Q: The target is a UPF0033 domain-containing protein from Emcibacteraceae: MKVNNPADVAGGKSAPLDLDVRGHKCPIPILRLRRCLEGQAAGTYIRITATDPMTQIDIPHFCQQAGHMLIEQTEIGENLYFLIKKTGD

The starting design is a 66-residue minibinder: GVLDIEVYFADEDDDFYYYMVKFRDKNGRTFFFVVAVKKSNKSIYEVYPIPSYNFKYYDKYFEELQ

In silico complex, binder last:
Amino acid sequence: MKVNNPADVAGGKSAPLDLDVRGHKCPIPILRLRRCLEGQAAGTYIRITATDPMTQIDIPHFCQQAGHMLIEQTEIGENLYFLIKKTGD
Amino acid sequence: GVLDIEVYFADEDDDFYYYMVKFRDKNGRTFFFVVAVKKSNKSIYEVYPIPSYNFKYYDKYFEELQ
Repeated sequence: MKVNNPADVAGGKSAPLDLDVRGHKCPIPILRLRRCLEGQAAGTYIRITATDPMTQIDIPHFCQQAGHMLIEQTEIGENLYFLIKKTGD
Repeated sequence: GVLDIEVYFADEDDDFYYYMVKFRDKNGRTFFFVVAVKKSNKSIYEVYPIPSYNFKYYDKYFEELQ
């Protein structure tokens, strides 16, 4: 059971936000991720769930260009999971 | 100048319609954009230029939209 949201990391005030972009093709996941991040403070974690295989290219590229950290990227079944930390302003 | 523009509906979510735009300039160079139109007021919210590393993917995507 995961009743404690890992968002309450000691020393950080960021909650992991869940962004579900399953069923959307690129670049829609990137546009939604960018929009999600605009409302967040630096240090916020975003967890992304996607199905378009192109996200395995586009999300890391976006993080590199925007200066955000790609913490984790995994594939489980048909779903692709990304954990990103917003950095800088 | 712009020689040619093609616009296709591509996707939507709760708040936006997404349109794919392909245009060709006078020199024959092809560019892709996605335009997000906010449903609540029908205004253009965002124009996202497609990075050049993805052009082959978007050529195929445009064929599927036609």

How does it sit?

A: All structures and binding outcomes here are computed predictions, not measurements. The binder's strands cover the target's Pro27, Ile28 and Leu31, and their acidic residues pair with target Arg32, Arg34 and Arg35. The binder's helix meets the target's Lys25, Cys26 and the stretch from Asp52 to His61.

Q: The first round makes Y18N, Y53I and E64Y. Binder Tyr18 touches target Ile28, Leu31 and Arg35; Tyr53 meets target Ile57, Asp58 and His61; Glu64 pairs with target Lys25. Is this variant predicted to be the better binder?

A: No, predicted worse, and no reliable pose emerges. Giving up two aromatic rings, their hydrogen bonds and a salt bridge probably costs too much.

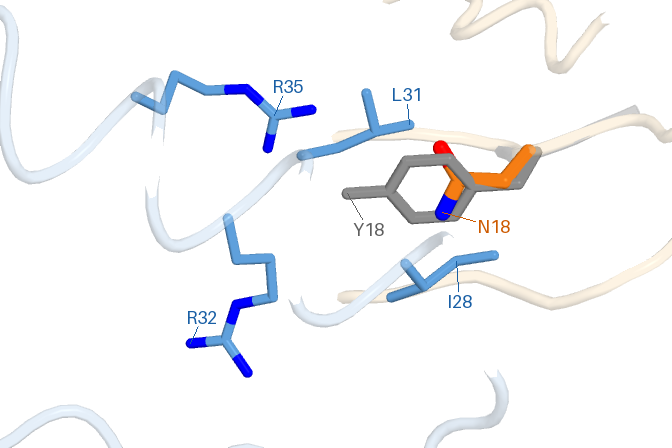
Y18N is laid onto the earlier pose near target Ile28, Leu31 and Arg35, with the old side chain gray, the new orange and the target blue. Each close-up shows one of several predicted models, with close polar atoms joined by dashes; the discussion ignores those that don't recur across predictions.

Q: Next come F9Y, K42G and Y58I. Only binder Tyr58 has steady contacts, lying against target Cys26 and Pro27 and hydrogen-bonding to the cysteine's backbone. Would predicted binding be weaker or stronger?

A: Probably neither, so the starting design stays. Binder Ile58 still touches target Cys26, and binder Tyr57 joins it, perhaps offsetting the lost hydrogen bond.

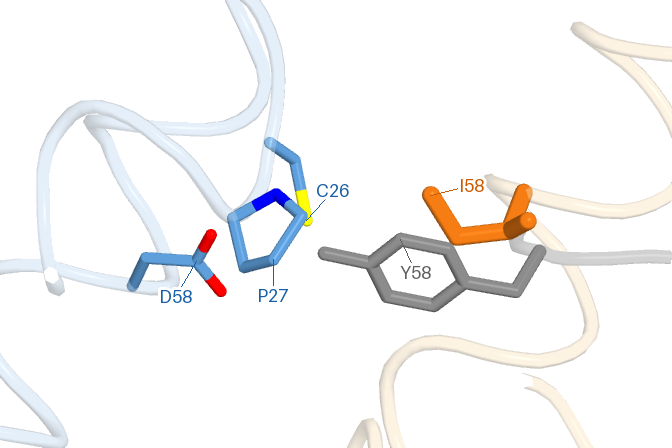
Y58I is shown with target Cys26, Pro27 and Asp58.

Q: I50E and Y61E replace residues resting on target Pro27 and Lys25, respectively. True or false: this variant is expected to bind less tightly.

A: True, and its placement is uncertain. Glutamate probably suits the nonpolar proline poorly, and any attraction to the lysine seems not to compensate.

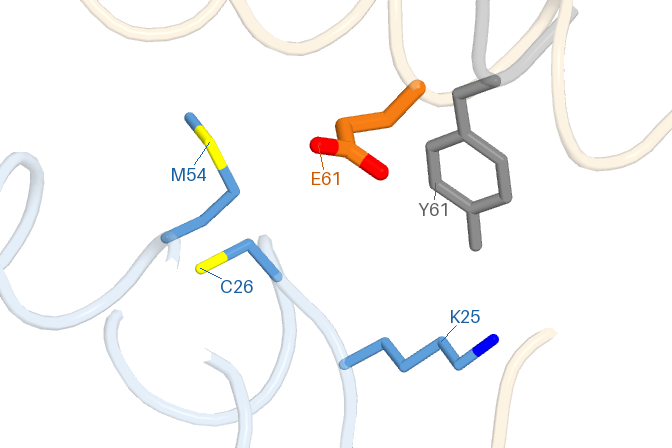
Y61E is shown with target Lys25, Cys26 and Met54.

Q: F9Y and Y58I return with I50V. Binder Phe9 has no steady partner, Ile50 touches target Pro27, and Tyr58 meets target Cys26 and Pro27. Does predicted affinity improve?

A: Yes, and this becomes the best design so far. Val50 only grazes target Pro27, while Ile58 and binder Asn54 lie against target Cys26. Binder Tyr53 gains target Met54, and binder Tyr45 trades target Arg35 for a hydrogen bond to Glu38. Smaller side chains may let the helix settle, though no substitution is isolated.

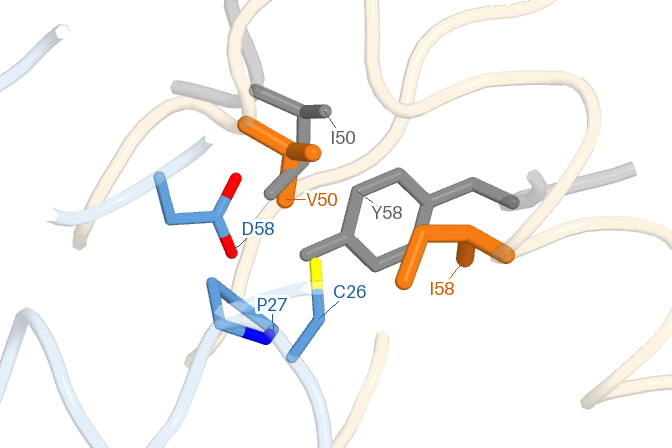
Y58I and I50V are shown with target Cys26, Pro27 and Asp58.

Q: On that design, take F16I, Y48G and E64R. Binder Phe16 rests on target Arg35, Tyr48 covers target Pro27 and Leu31, and Glu64 brushes target Lys25. Is this predicted to bind better?

A: No, predicted far worse, with no dependable pose. Glycine probably uncovers the hydrophobic patch, though the other substitutions may contribute.

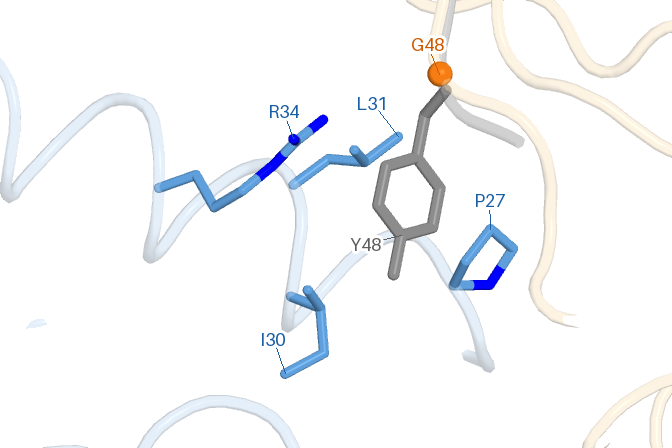
Y48G is shown with target Pro27, Ile30, Leu31 and Arg34.

Q: E46M alone replaces a glutamate that forms a salt bridge with target Arg34. Would modelled binding be weaker or stronger?

A: Weaker, most likely. No clear pose results, but methionine cannot form that bridge, which suggests the charge matters.

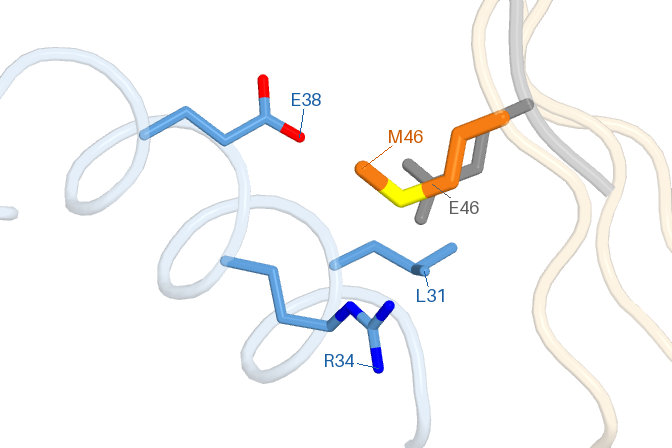
E46M is shown with target Leu31, Arg34 and Glu38.

Q: Now A36S and Y61M. Binder Ala36 has no steady contact, and Tyr61 leans on target Lys25. True or false: predicted binding is less tight.

A: False; it is predicted tighter, and both substitutions carry forward. Ser36 hydrogen-bonds to target Arg35, and Met61 keeps the lysine contact. Binder Tyr45 returns to that arginine, while binder Asp13 loses a salt bridge to it. The new hydroxyl may help, as may flexible methionine along the lysine's hydrocarbon stem.

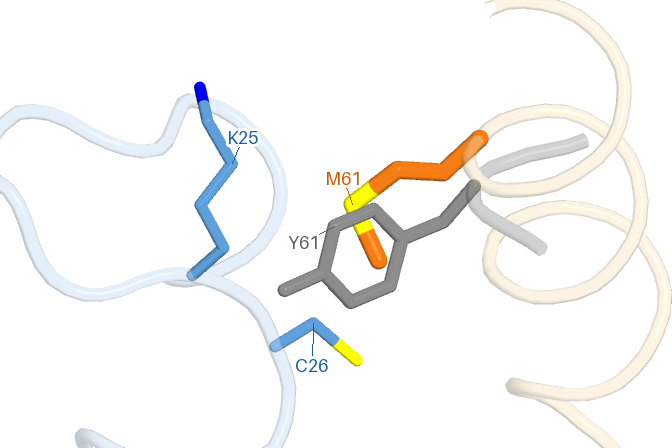
Y61M is shown with target Lys25 and Cys26.

Q: What about D13I and Y48N? Binder Asp13 pairs with target Arg32, and Tyr48 covers target Pro27 and Leu31. Do they give better predicted affinity?

A: No, far poorer, without a trustworthy pose. Each plausibly mismatches its site, putting a nonpolar group beside a charge or a small polar one over hydrophobic surface.

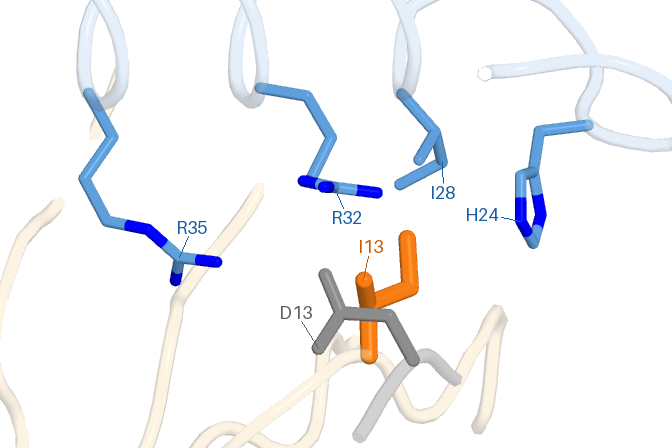
D13I is shown with target His24, Ile28, Arg32 and Arg35.

Q: The next round combines D11L, Y57F and M61E. Binder Asp11 hydrogen-bonds to target His24 and touches Ile28. Binder Tyr57 hydrogen-bonds to target Asp52 and touches Cys26 and Met54. Binder Met61 meets target Lys25. Is this predicted better?

A: No, predicted far worse. The pose is unresolved, but neither leucine nor phenylalanine can make those hydrogen bonds, which likely contributes.

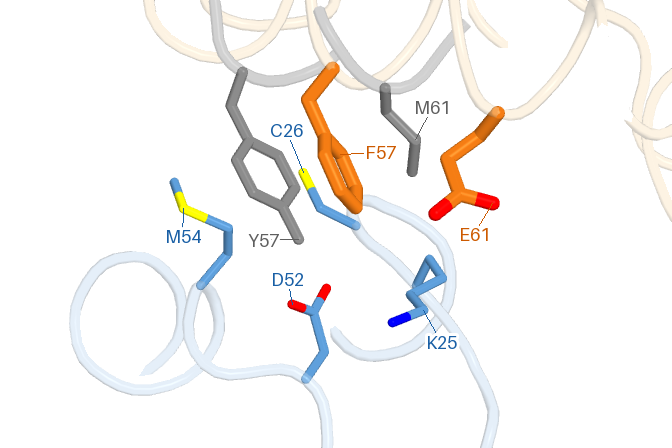
Y57F and M61E are shown with target Lys25, Cys26, Asp52 and Met54.

Q: Consider Y45L, E46Q and N54S. Binder Tyr45 rests on target Arg35, Glu46 bridges target Arg34 and Arg35, and Asn54 touches target Cys26 and hydrogen-bonds to target Asp58. Is expected binding weaker or stronger?

A: Weaker, most likely. Leu45 keeps its contact, but Gln46 swaps the salt bridges for hydrogen bonds to target Arg35 and the Leu31 backbone. Ser54 scarcely reaches the target, and binder Ser36 loses its hydrogen bond. Gains elsewhere apparently fail to repay the lost charge and reach.

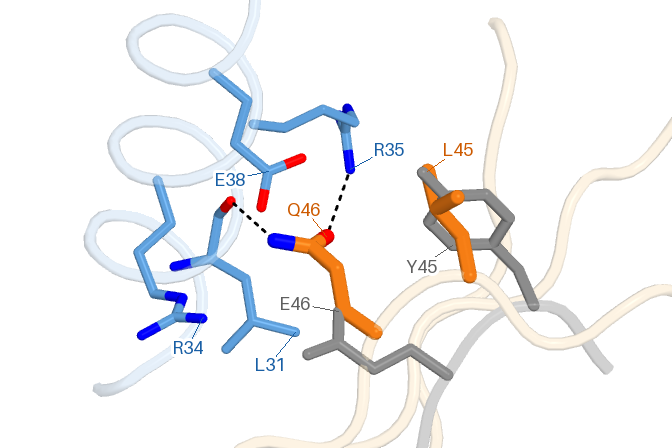
E46Q and Y45L are shown with target Leu31, Arg34, Arg35 and Glu38.

Q: D11I, N54K and Y57F replace the hydrogen-bond partners of target His24, Asp58 and Asp52, respectively. True or false: modelled binding is less tight.

A: True, by a wide margin, and no convincing pose appears. Lysine could in principle pair with an aspartate, but may fit poorly here, while the other two substitutions remove polar groups.

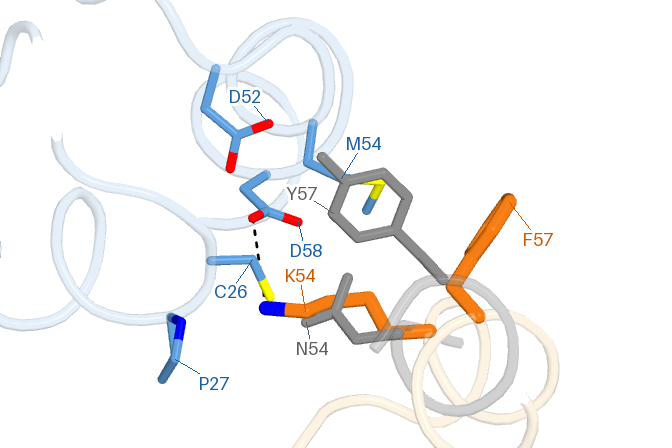
N54K and Y57F are shown with target Cys26, Asp52, Met54 and Asp58.

Q: Y8V changes a residue in the binder's first strand with no steady target contact. Does it give better computed affinity?

A: Yes, and it joins the best design so far. Val8 has no steady partner either, so the contacts do not explain the gain.

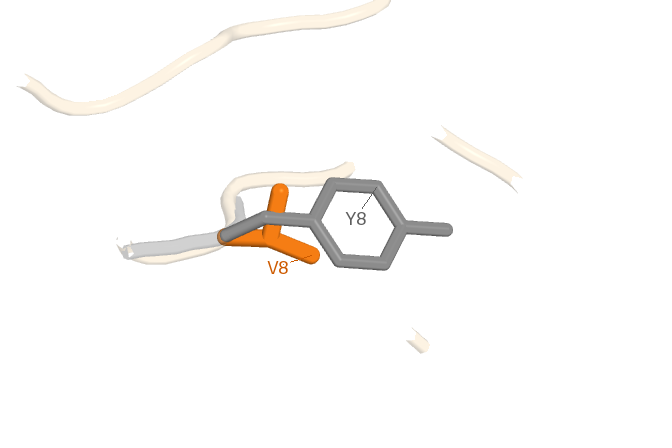
Y8V is shown with no target residue near enough to draw.

Q: K42G and S43E alter binder loop residues that make no lasting contact. Is this variant predicted to be the better binder?

A: No, predicted comparable, so neither is kept. The new residues do not engage the target either.

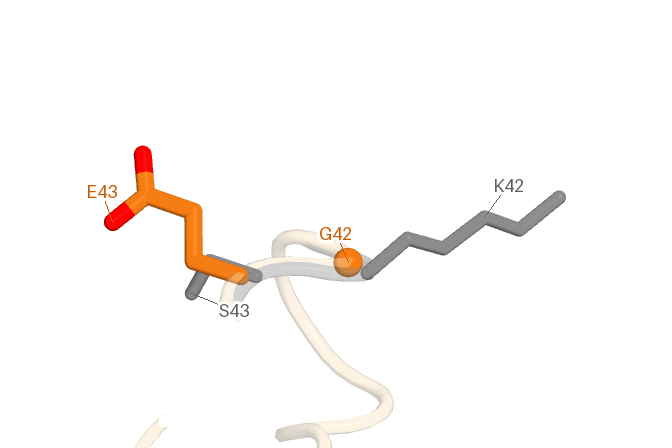
K42G and S43E are shown with no target residue near enough to draw.

Q: V2I and N41T also change loop residues without steady contacts. Would predicted binding be weaker or stronger?

A: Much weaker, most likely. Neither new residue engages the target, yet binder Asn54, Tyr57 and Ile58 all lose target Cys26. Binder Tyr9 gains target Lys25 and Ile28, and binder Val50 settles on target Pro27. The binder may shift, for reasons the contacts leave unclear.

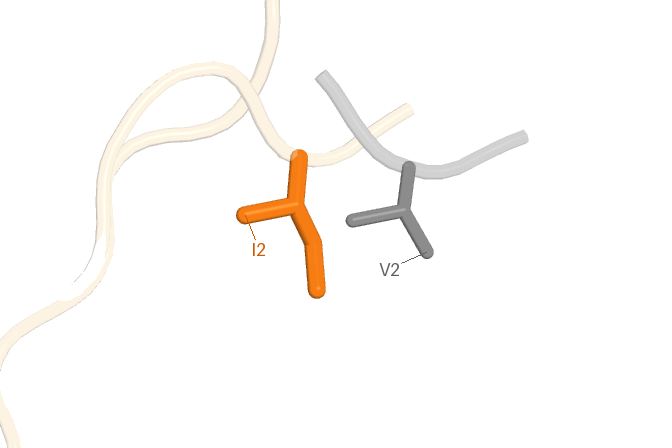
V2I is shown with no target residue near enough to draw.

Q: I5P and F33L fall in strands and D14E in a loop, all at positions lacking steady contacts. True or false: this variant is expected to bind less tightly.

A: True, far less. Glu14 and binder Asp11 form salt bridges with target Arg35, but binder Ser36 and Glu46 lose their bonds to it, and Asp11 loses its hydrogen bond to target His24. Pro5 and Leu33 make no steady contact, though proline, lacking a backbone NH, may disturb the sheet.

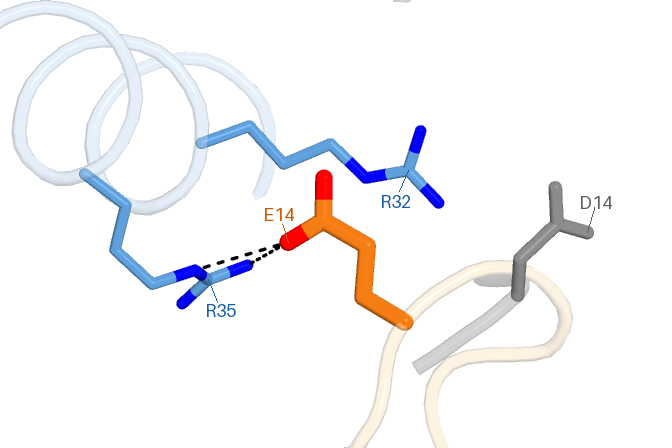
D14E is shown with target Arg32 and Arg35.

Q: Take F16Y and Y18R. Binder Phe16 rests on target Arg35, while Tyr18 hydrogen-bonds to it and covers target Ile28 and Leu31. Does predicted affinity improve?

A: No, it is far poorer, with no settled pose. The new arginine probably suffers beside the target's arginines and covers the hydrophobic patch badly, though F16Y may share the blame.

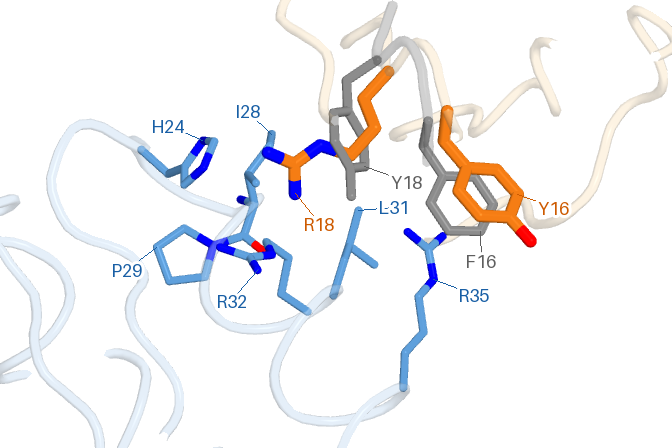
Y18R and F16Y are laid onto the earlier pose near target Ile28, Leu31, Arg32 and Arg35.

Q: Which design is best overall?

A: The one carrying Y8V, F9Y, A36S, I50V, Y58I and Y61M: GVLDIEVVYADEDDDFYYYMVKFRDKNGRTFFFVVSVKKSNKSIYEVYPVPSYNFKYIDKMFEELQ

It is predicted to bind far better than the start, with a confidently modelled interface.

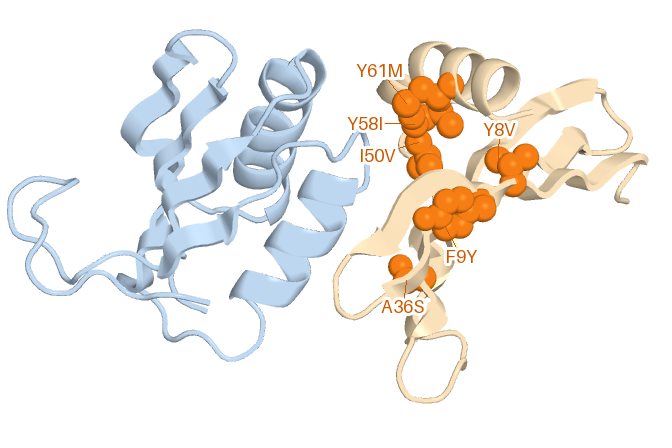
The final complex shows the target in pale blue and the binder in pale orange, with changed side chains as orange spheres.

Q: What does this target want from a binder?

A: The predictions favor a hydrophobic center, with binder Tyr18, Val34 and Tyr48 covering target Pro27, Ile28 and Leu31. Beside it they favor acids, binder Asp13 and Glu46, facing the target's arginines. Target Arg35 also takes aromatic packing from binder Phe16 and Tyr45, and hydrogen bonds from binder Tyr18 and Ser36.

Elsewhere they favor hydrogen-bonding side chains: binder Asp11 for target His24, binder Tyr53 and Asn54 for target Asp58, and binder Tyr57 for target Asp52. Nonpolar binder Ile58 and Met61 suit target Cys26 and Lys25.

They disfavor neutralizing binder Glu46. Less certainly, since these substitutions come in groups, they disfavor replacing the central aromatics, removing hydrogen-bonding groups, adding positive charge near the arginines, placing glutamate at binder position 50 or 61, and putting proline in a strand.